Student: A tyrosine sits among the leucines of this site on the flagellar basal body rod protein FlgB from Chlamydiia, with acidic side chains farther along. How does the 88-residue minibinder meet that surface?

The target sequence is: MLSKLGHKNFTLLSKLLDLHSSRHRVHAQNIANVNTPNYRRREFKFNKALRNAMEGGTAAHYKSMQGWVDRPNNTPIRNNGNNVDIDMEMVSMQENSASYEIYSQLYTKRSQAVRSAIKGGM

The starting binder is: DEEMEELLSEVDEDEFVAALSRVLRKVAKEKRAINRLKKNAKKAQRRRLRLFKKFFSRLKKIAAKISKKLSPSASRRLRRILRAVARA

Predicted starting complex, target first:
Amino acid sequence: MLSKLGHKNFTLLSKLLDLHSSRHRVHAQNIANVNTPNYRRREFKFNKALRNAMEGGTAAHYKSMQGWVDRPNNTPIRNNGNNVDIDMEMVSMQENSASYEIYSQLYTKRSQAVRSAIKGGM
Amino acid sequence: DEEMEELLSEVDEDEFVAALSRVLRKVAKEKRAINRLKKNAKKAQRRRLRLFKKFFSRLKKIAAKISKKLSPSASRRLRRILRAVARA
Repeated sequence: MLSKLGHKNFTLLSKLLDLHSSRHRVHAQNIANVNTPNYRRREFKFNKALRNAMEGGTAAHYKSMQGWVDRPNNTPIRNNGNNVDIDMEMVSMQENSASYEIYSQLYTKRSQAVRSAIKGGM
Repeated sequence: DEEMEELLSEVDEDEFVAALSRVLRKVAKEKRAINRLKKNAKKAQRRRLRLFKKFFSRLKKIAAKISKKLSPSASRRLRRILRAVARA
């Protein structure tokens, strides 16, 4: 049976995985549209939501975190009206994957610790 | 970046060091693989390599900050990994 003390860490890690998965998909969408005329890149943001939730520090605050999609104008518009910078998107996607892997490993370790505690309590 | 530092108070220190060390080694291996391709790299590929190197530098800086907040044993283990990947 899960400890009440472990619940908010589980919720935080689960939510971080969801947010980074959403950000990965947005990068993949931009990359898939690198040559689509007039396409404008999307950016999945969650930094403010995470900061606010960390200040609250409860499982409820973590569970309510939501990201949002933006369409920034901070990259040059190419001749075809497209503003996807393929090199930046590829590297940003790699950065996001590194974070996802860290949180995935922590989530797995937390899950294993809960399972071991249940076994030890039997 | 900032989330990783704040997360330190919410997670097991040894588990965090293990996860971060694994990612540091993986990114260093990717950097070495990219460097081997760079002899044949075109101008656009060189920019991608520079951006990747900046990413790796930021990751190392975050890890160094985290090492200062760890217990002596965990800090020593993470710094060993940082030295091992510094040449990547």

Tutor: Every structure and effect here is a computed prediction, with no binding measurement behind it. That tyrosine is the target's Y103, met by E3 and L7 of the binder's first helix. The second helix lays F16, A19 and V23 around target I102. The third runs along the target from D85 to A98, mixing arginines with hydrophobic side chains. Each step edits the baseline, meaning the best design so far.

Student: Does the E10L/A19L/R47F variant hold on to the target more tightly?

Tutor: Seemingly not; its predicted grip loosens greatly. Originally, binder E10 forms a salt bridge with target K8 and meets N9 and L12. Binder A19 nestles against target I102, Q105 and L106, and binder R47 pairs with target D85 and D87. The variant cannot be placed reliably. Lost charge pairs and crowding are both plausible causes, but the edits cannot be judged separately.

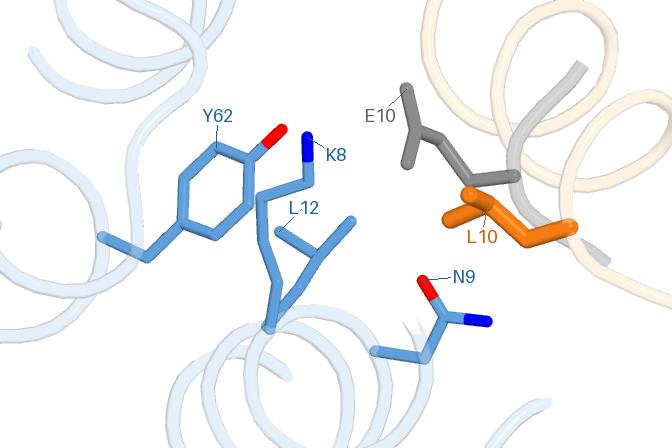
E10L is shown near target K8, N9, L12 and Y62, with the old side chain gray, the new one orange and target residues blue. Here and below, any dashes link polar atoms that lie close in one sampled model; only those that persist from model to model count as bonds in the text.

Student: Say whether K38A hurts or helps binding.

Tutor: It helps, by prediction, and joins the baseline. Neither lysine nor alanine at this second-helix position keeps a lasting contact with the target, so the interface offers no explanation. Alanine favors helices and may steady the binder's fold.

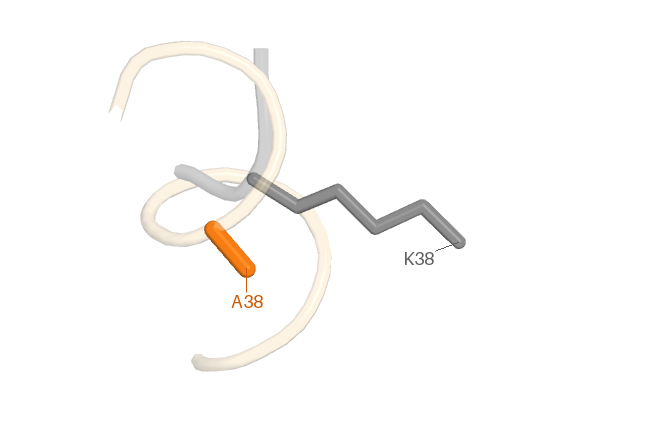
K38A is shown, with no target residue near enough to draw.

Student: Is F16L likely to strengthen binding?

Tutor: No, it is probably neutral in the model, so F16 stays. The binder's ring rests against target I102 and L106, whereas the smaller leucine only grazes L106. Elsewhere, binder F55 gains contact with target A98, while the losses include binder K26's salt bridge to target E101. The ring's full reach seems dispensable.

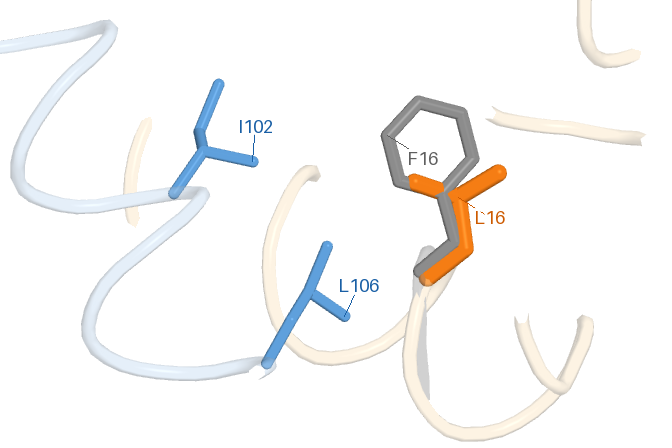
F16L is shown beside target I102 and L106.

Student: Does I34T bind more tightly or more loosely than the baseline?

Tutor: More loosely, the prediction says, and it is dropped. Neither side chain engages the target consistently from this spot in the second helix, so contacts don't account for the loss. Threonine is a fairly poor helix former, which is one possible reason.

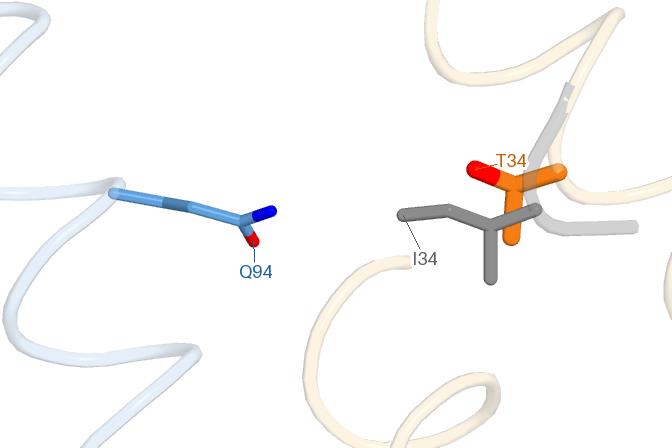
I34T is shown near target Q94.

Student: What's F55I likely to do to binding?

Tutor: It is expected to diminish it sharply, so the baseline stands. In the binder's third helix, F55 lies against target E95; with isoleucine, no dependable arrangement of the complex emerges. A flat ring can cover the carbon stretch of a glutamate, which a shorter, branched side chain may do poorly.

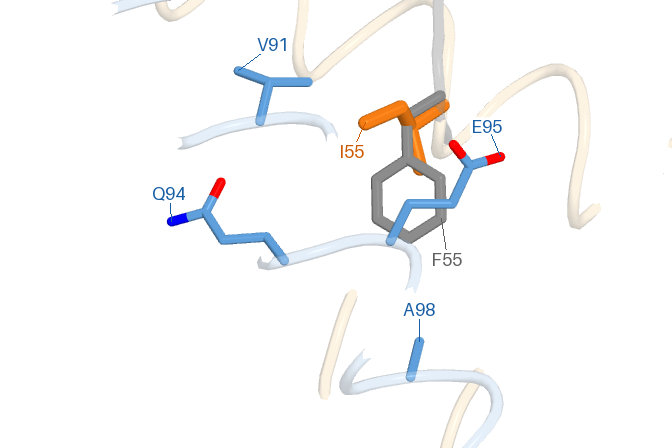
F55I is shown with target V91, Q94, E95 and A98.

Student: Is binding diminished in the E6Q/A18D/I34K variant?

Tutor: No, predicted binding is enhanced, and all three edits are carried forward. Binder Q6 leans on target M54 as the glutamate does, and binder D18 brushes target Q105 as the alanine does. Binder K34 now just reaches target Q94, which also gains a hydrogen bond from binder E30. Binder E3 and A19 lose contact with target L50 and L106, respectively. The polar contacts around Q94 may help, but no single edit can take the credit.

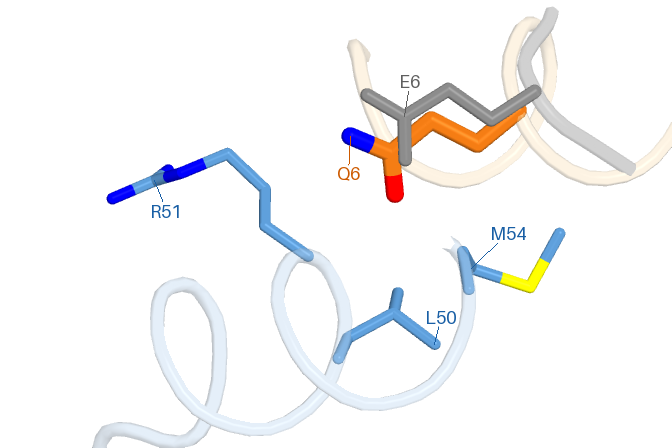
E6Q is shown beside target L50, R51 and M54.

Student: Does the Q45G variant hold on more tightly?

Tutor: Seemingly yes, in the model, and it becomes the baseline. This third-helix position has no persistent target partner before or after. Binder A19 regains target L106, binder L7 loses target L16, and binder D1 comes near the similarly charged target E95. These mixed shifts don't explain the gain, especially as glycine usually destabilizes a helix.

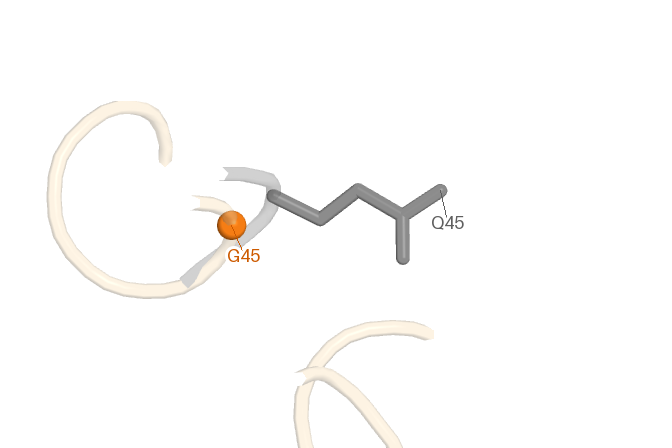
Q45G is shown, with no target residue within drawing range.

Student: Does L7A/A19S/F55L hurt or help?

Tutor: It hurts predicted binding badly and is discarded. Binder L7 fits against target L12 and Y103, while alanine only skims target L16, M54 and Y103. Binder S19 keeps alanine's neighbors but brings a hydroxyl into a largely nonpolar spot. Binder L55 meets target V91, Q94 and E95, losing the ring's contact with A98. Poorer hydrophobic packing is a reasonable guess, though any of the edits could be responsible.

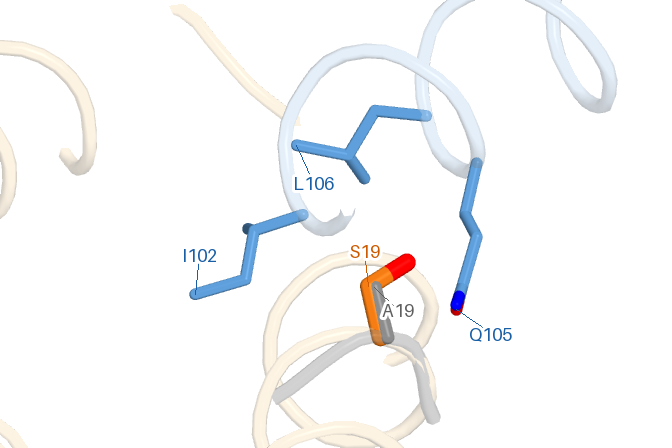
A19S is shown among target I102, Q105 and L106.

Student: Is A19L alone likely to strengthen binding?

Tutor: No, it is predicted to weaken it severely, so A19 stays. Leucine touches the same target residues as alanine: I102, Q105 and L106. Yet the binder's first helix changes its contacts, with M4 trading target S99 for Y103 and E10 losing its salt bridge to target K8. Alanine apparently fills the available room, so extra bulk may push the binder out of position even when its chemistry matches the surface.

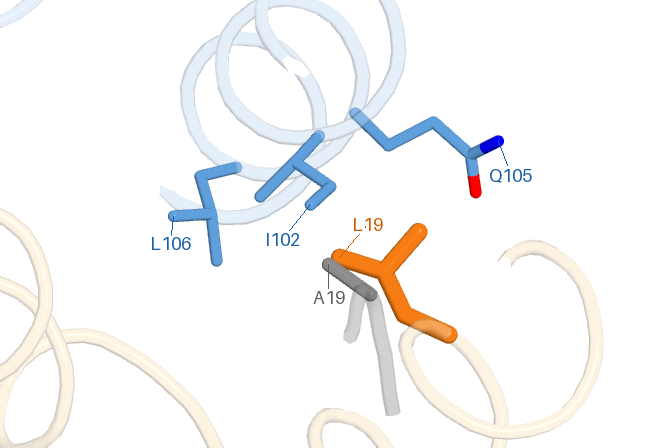
A19L is shown among target I102, Q105 and L106.

Student: Does E10S bind more tightly or more loosely than the baseline?

Tutor: Neither; it is modelled to bind about as well, and E10 is retained. Serine keeps the backbone hydrogen bond with target N9 but gives up the target's K8 salt bridge, Y62 hydrogen bond and L12 contact. Binder L7 recovers target L16, which may compensate. Exposed charge pairs also often contribute little, because water competes for both partners.

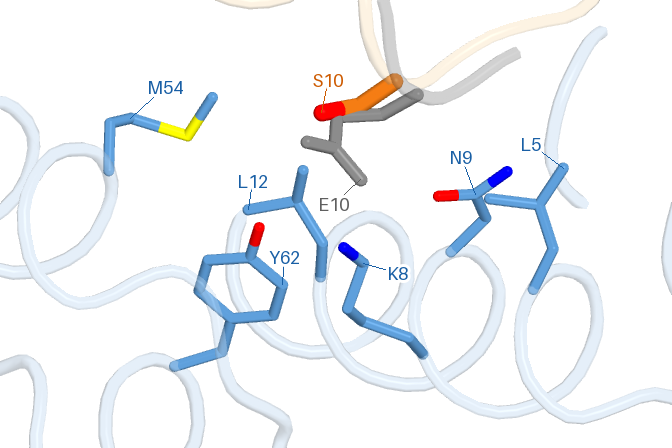
E10S is shown with nearby target residues, including K8, N9, L12 and Y62.

Student: What's E3L likely to do?

Tutor: Likely nothing to computed binding, and it isn't adopted. Binder E3 hydrogen-bonds to target H20 and Y103 and lies against L50. Leucine loses those bonds but contacts target L16 as well as L50, perhaps an even exchange of polar for hydrophobic contact.

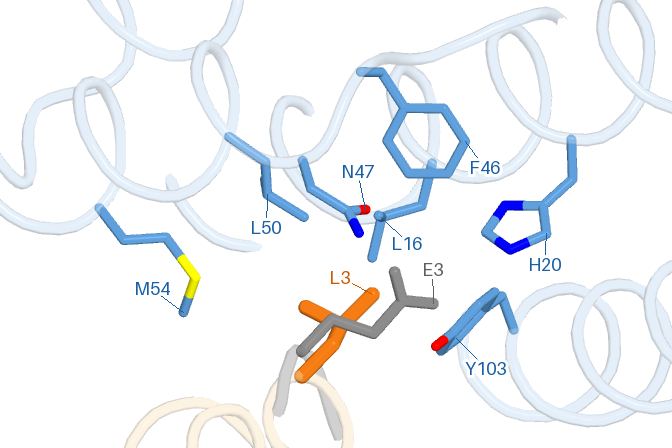
E3L is shown with nearby target residues, including L16, H20, L50 and Y103.

Student: Is binding diminished with E3V?

Tutor: No, it is predicted to stay about level, leaving the baseline unchanged. Valine keeps only the contact with target L50. Since it lacks leucine's added contact and still does as well, the hydrogen bonds to target H20 and Y103 probably bring little net benefit.

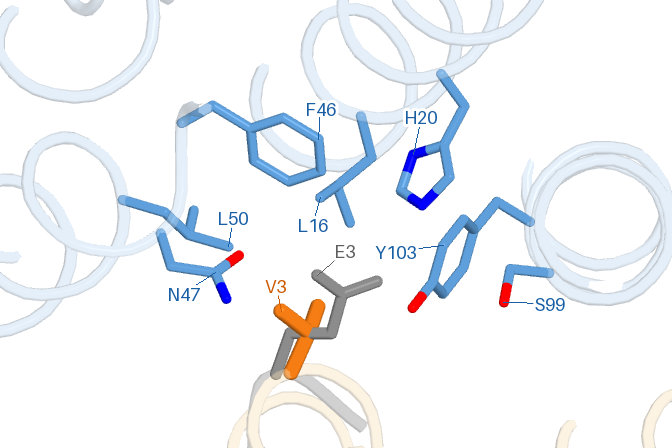
E3V is shown with nearby target residues, including H20, F46, L50 and Y103.

Student: Does E3I/A19H/R48M hold on more tightly?

Tutor: Seemingly not; its computed grip is far looser, and it is set aside. The complex is too uncertain to read new contacts from. Binder R48 normally lies along target D87 and M90, forming a salt bridge with D87 that methionine cannot make. Given the earlier steps, crowding by histidine at binder position 19 is a likelier culprit than E3I, but the effect of R48M remains unresolved.

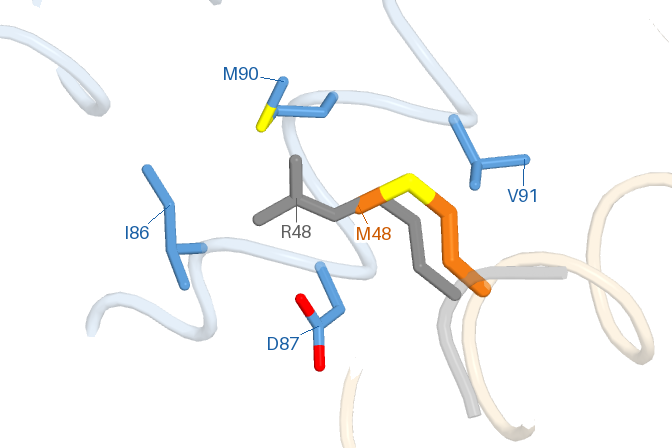
R48M is shown beside target I86, D87, M90 and V91.

Student: On the present baseline, does F55I hurt or help?

Tutor: It again hurts predicted binding, though less drastically, and F55 stays. This time the contacts can be read: the ring covers target E95 and A98, whereas isoleucine meets V91 and E95. That fits the idea that shape and reach matter here as well as hydrophobicity.

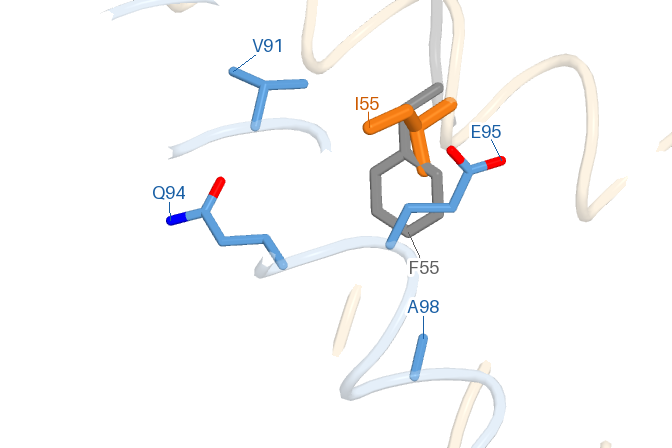
F55I is shown against target V91, Q94, E95 and A98.

Student: Is L51K likely to strengthen binding?

Tutor: No, the prediction is weaker binding, so L51 remains. This third-helix leucine contacts target D87, M88 and V91. Lysine keeps D87 and V91 but loses M88, and forms no salt bridge despite the nearby acid. The spot seems to prefer a nonpolar side chain.

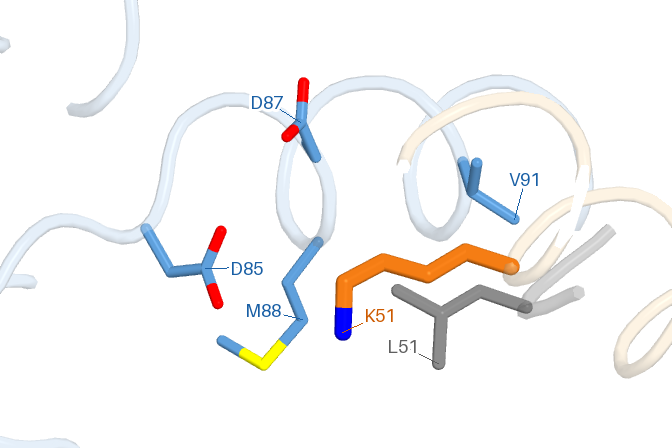
L51K is shown near target D85, D87, M88 and V91.

Student: Does R58I bind more tightly or more loosely?

Tutor: More loosely, as modelled, and it is not kept. Binder R58 reaches from the third helix to form a salt bridge with target E95, while the short, uncharged isoleucine finds no regular partner. This charge pair appears to matter more than the one binder E10 makes.

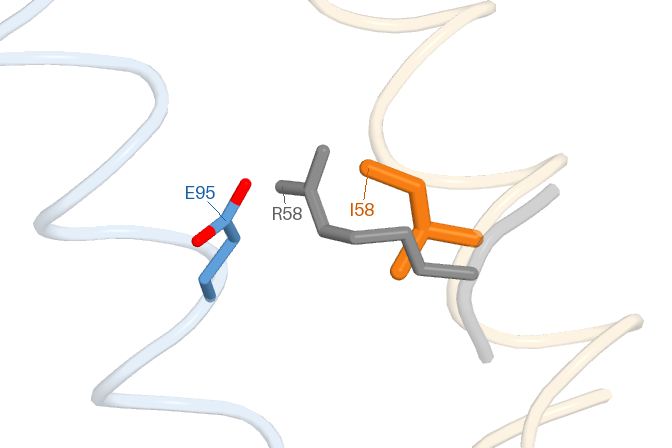
R58I is shown near target E95.

Student: What's F16I/K34Q/F55Y likely to do to binding?

Tutor: Likely diminish it, by prediction, so the baseline holds. Binder I16 loses target I102 and only grazes L106, and binder Q34 loses lysine's light touch on target Q94. Binder Y55 meets target V91, Q94 and E95 but no longer A98. The salt bridge from binder E15 to target R110 also disappears. The loss cannot be assigned to one edit.

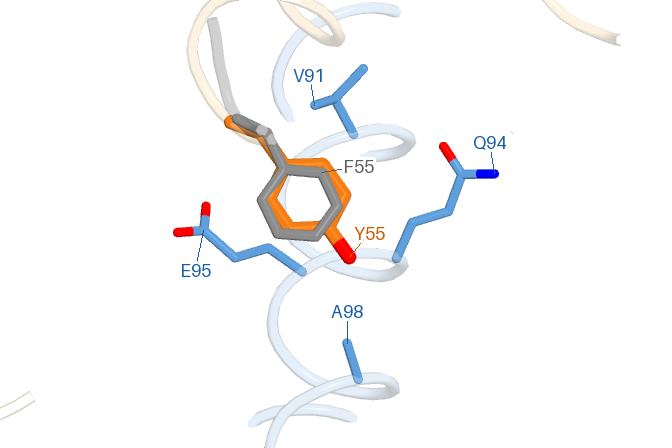
F55Y is shown with target V91, Q94, E95 and A98.

Student: Which design is best overall?

Tutor: The one carrying E6Q/A18D/I34K/K38A/Q45G. It is predicted to bind far better than the start, with a confidently modelled interface in which binder D18 also pairs with target K109.

Its sequence is: DEEMEQLLSEVDEDEFVDALSRVLRKVAKEKRAKNRLAKNAKKAGRRRLRLFKKFFSRLKKIAAKISKKLSPSASRRLRRILRAVARA

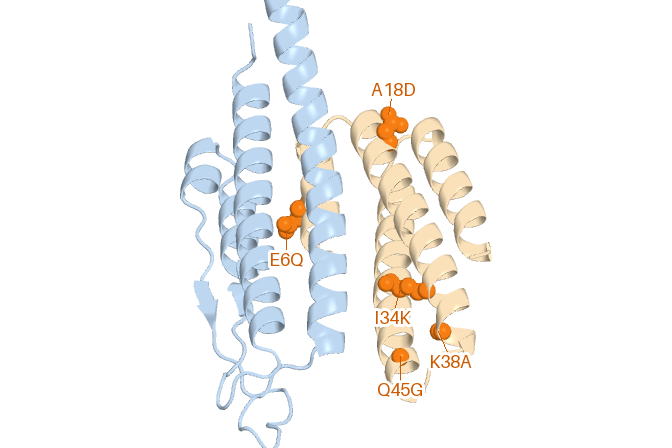
The final complex is shown with the target pale blue, the binder pale orange and side chains that differ from the start as orange spheres.

Student: So what does this target want from a binder?

Tutor: The predictions favor a small side chain, alanine, at binder position 19 against target I102, Q105 and L106. Along the third helix they favor nonpolar L51 against target M88 and V91, the F55 ring across target E95 and A98, and positive R58 beside target E95. Binder L7, R47 and R48 also look worth keeping for their hydrophobic contacts or salt bridges, although they are only ever changed alongside other edits.

Binder positions 3, 10 and 16 tolerate the single edits tried, despite their contacts. The predicted gains come from alanine at 38 and glycine at 45, both off the interface, and from the polar set Q6, D18 and K34 taken together. The predictions argue against bulk at binder position 19, threonine at 34, lysine at 51, isoleucine in place of the ring at 55, and giving up the charge at 58.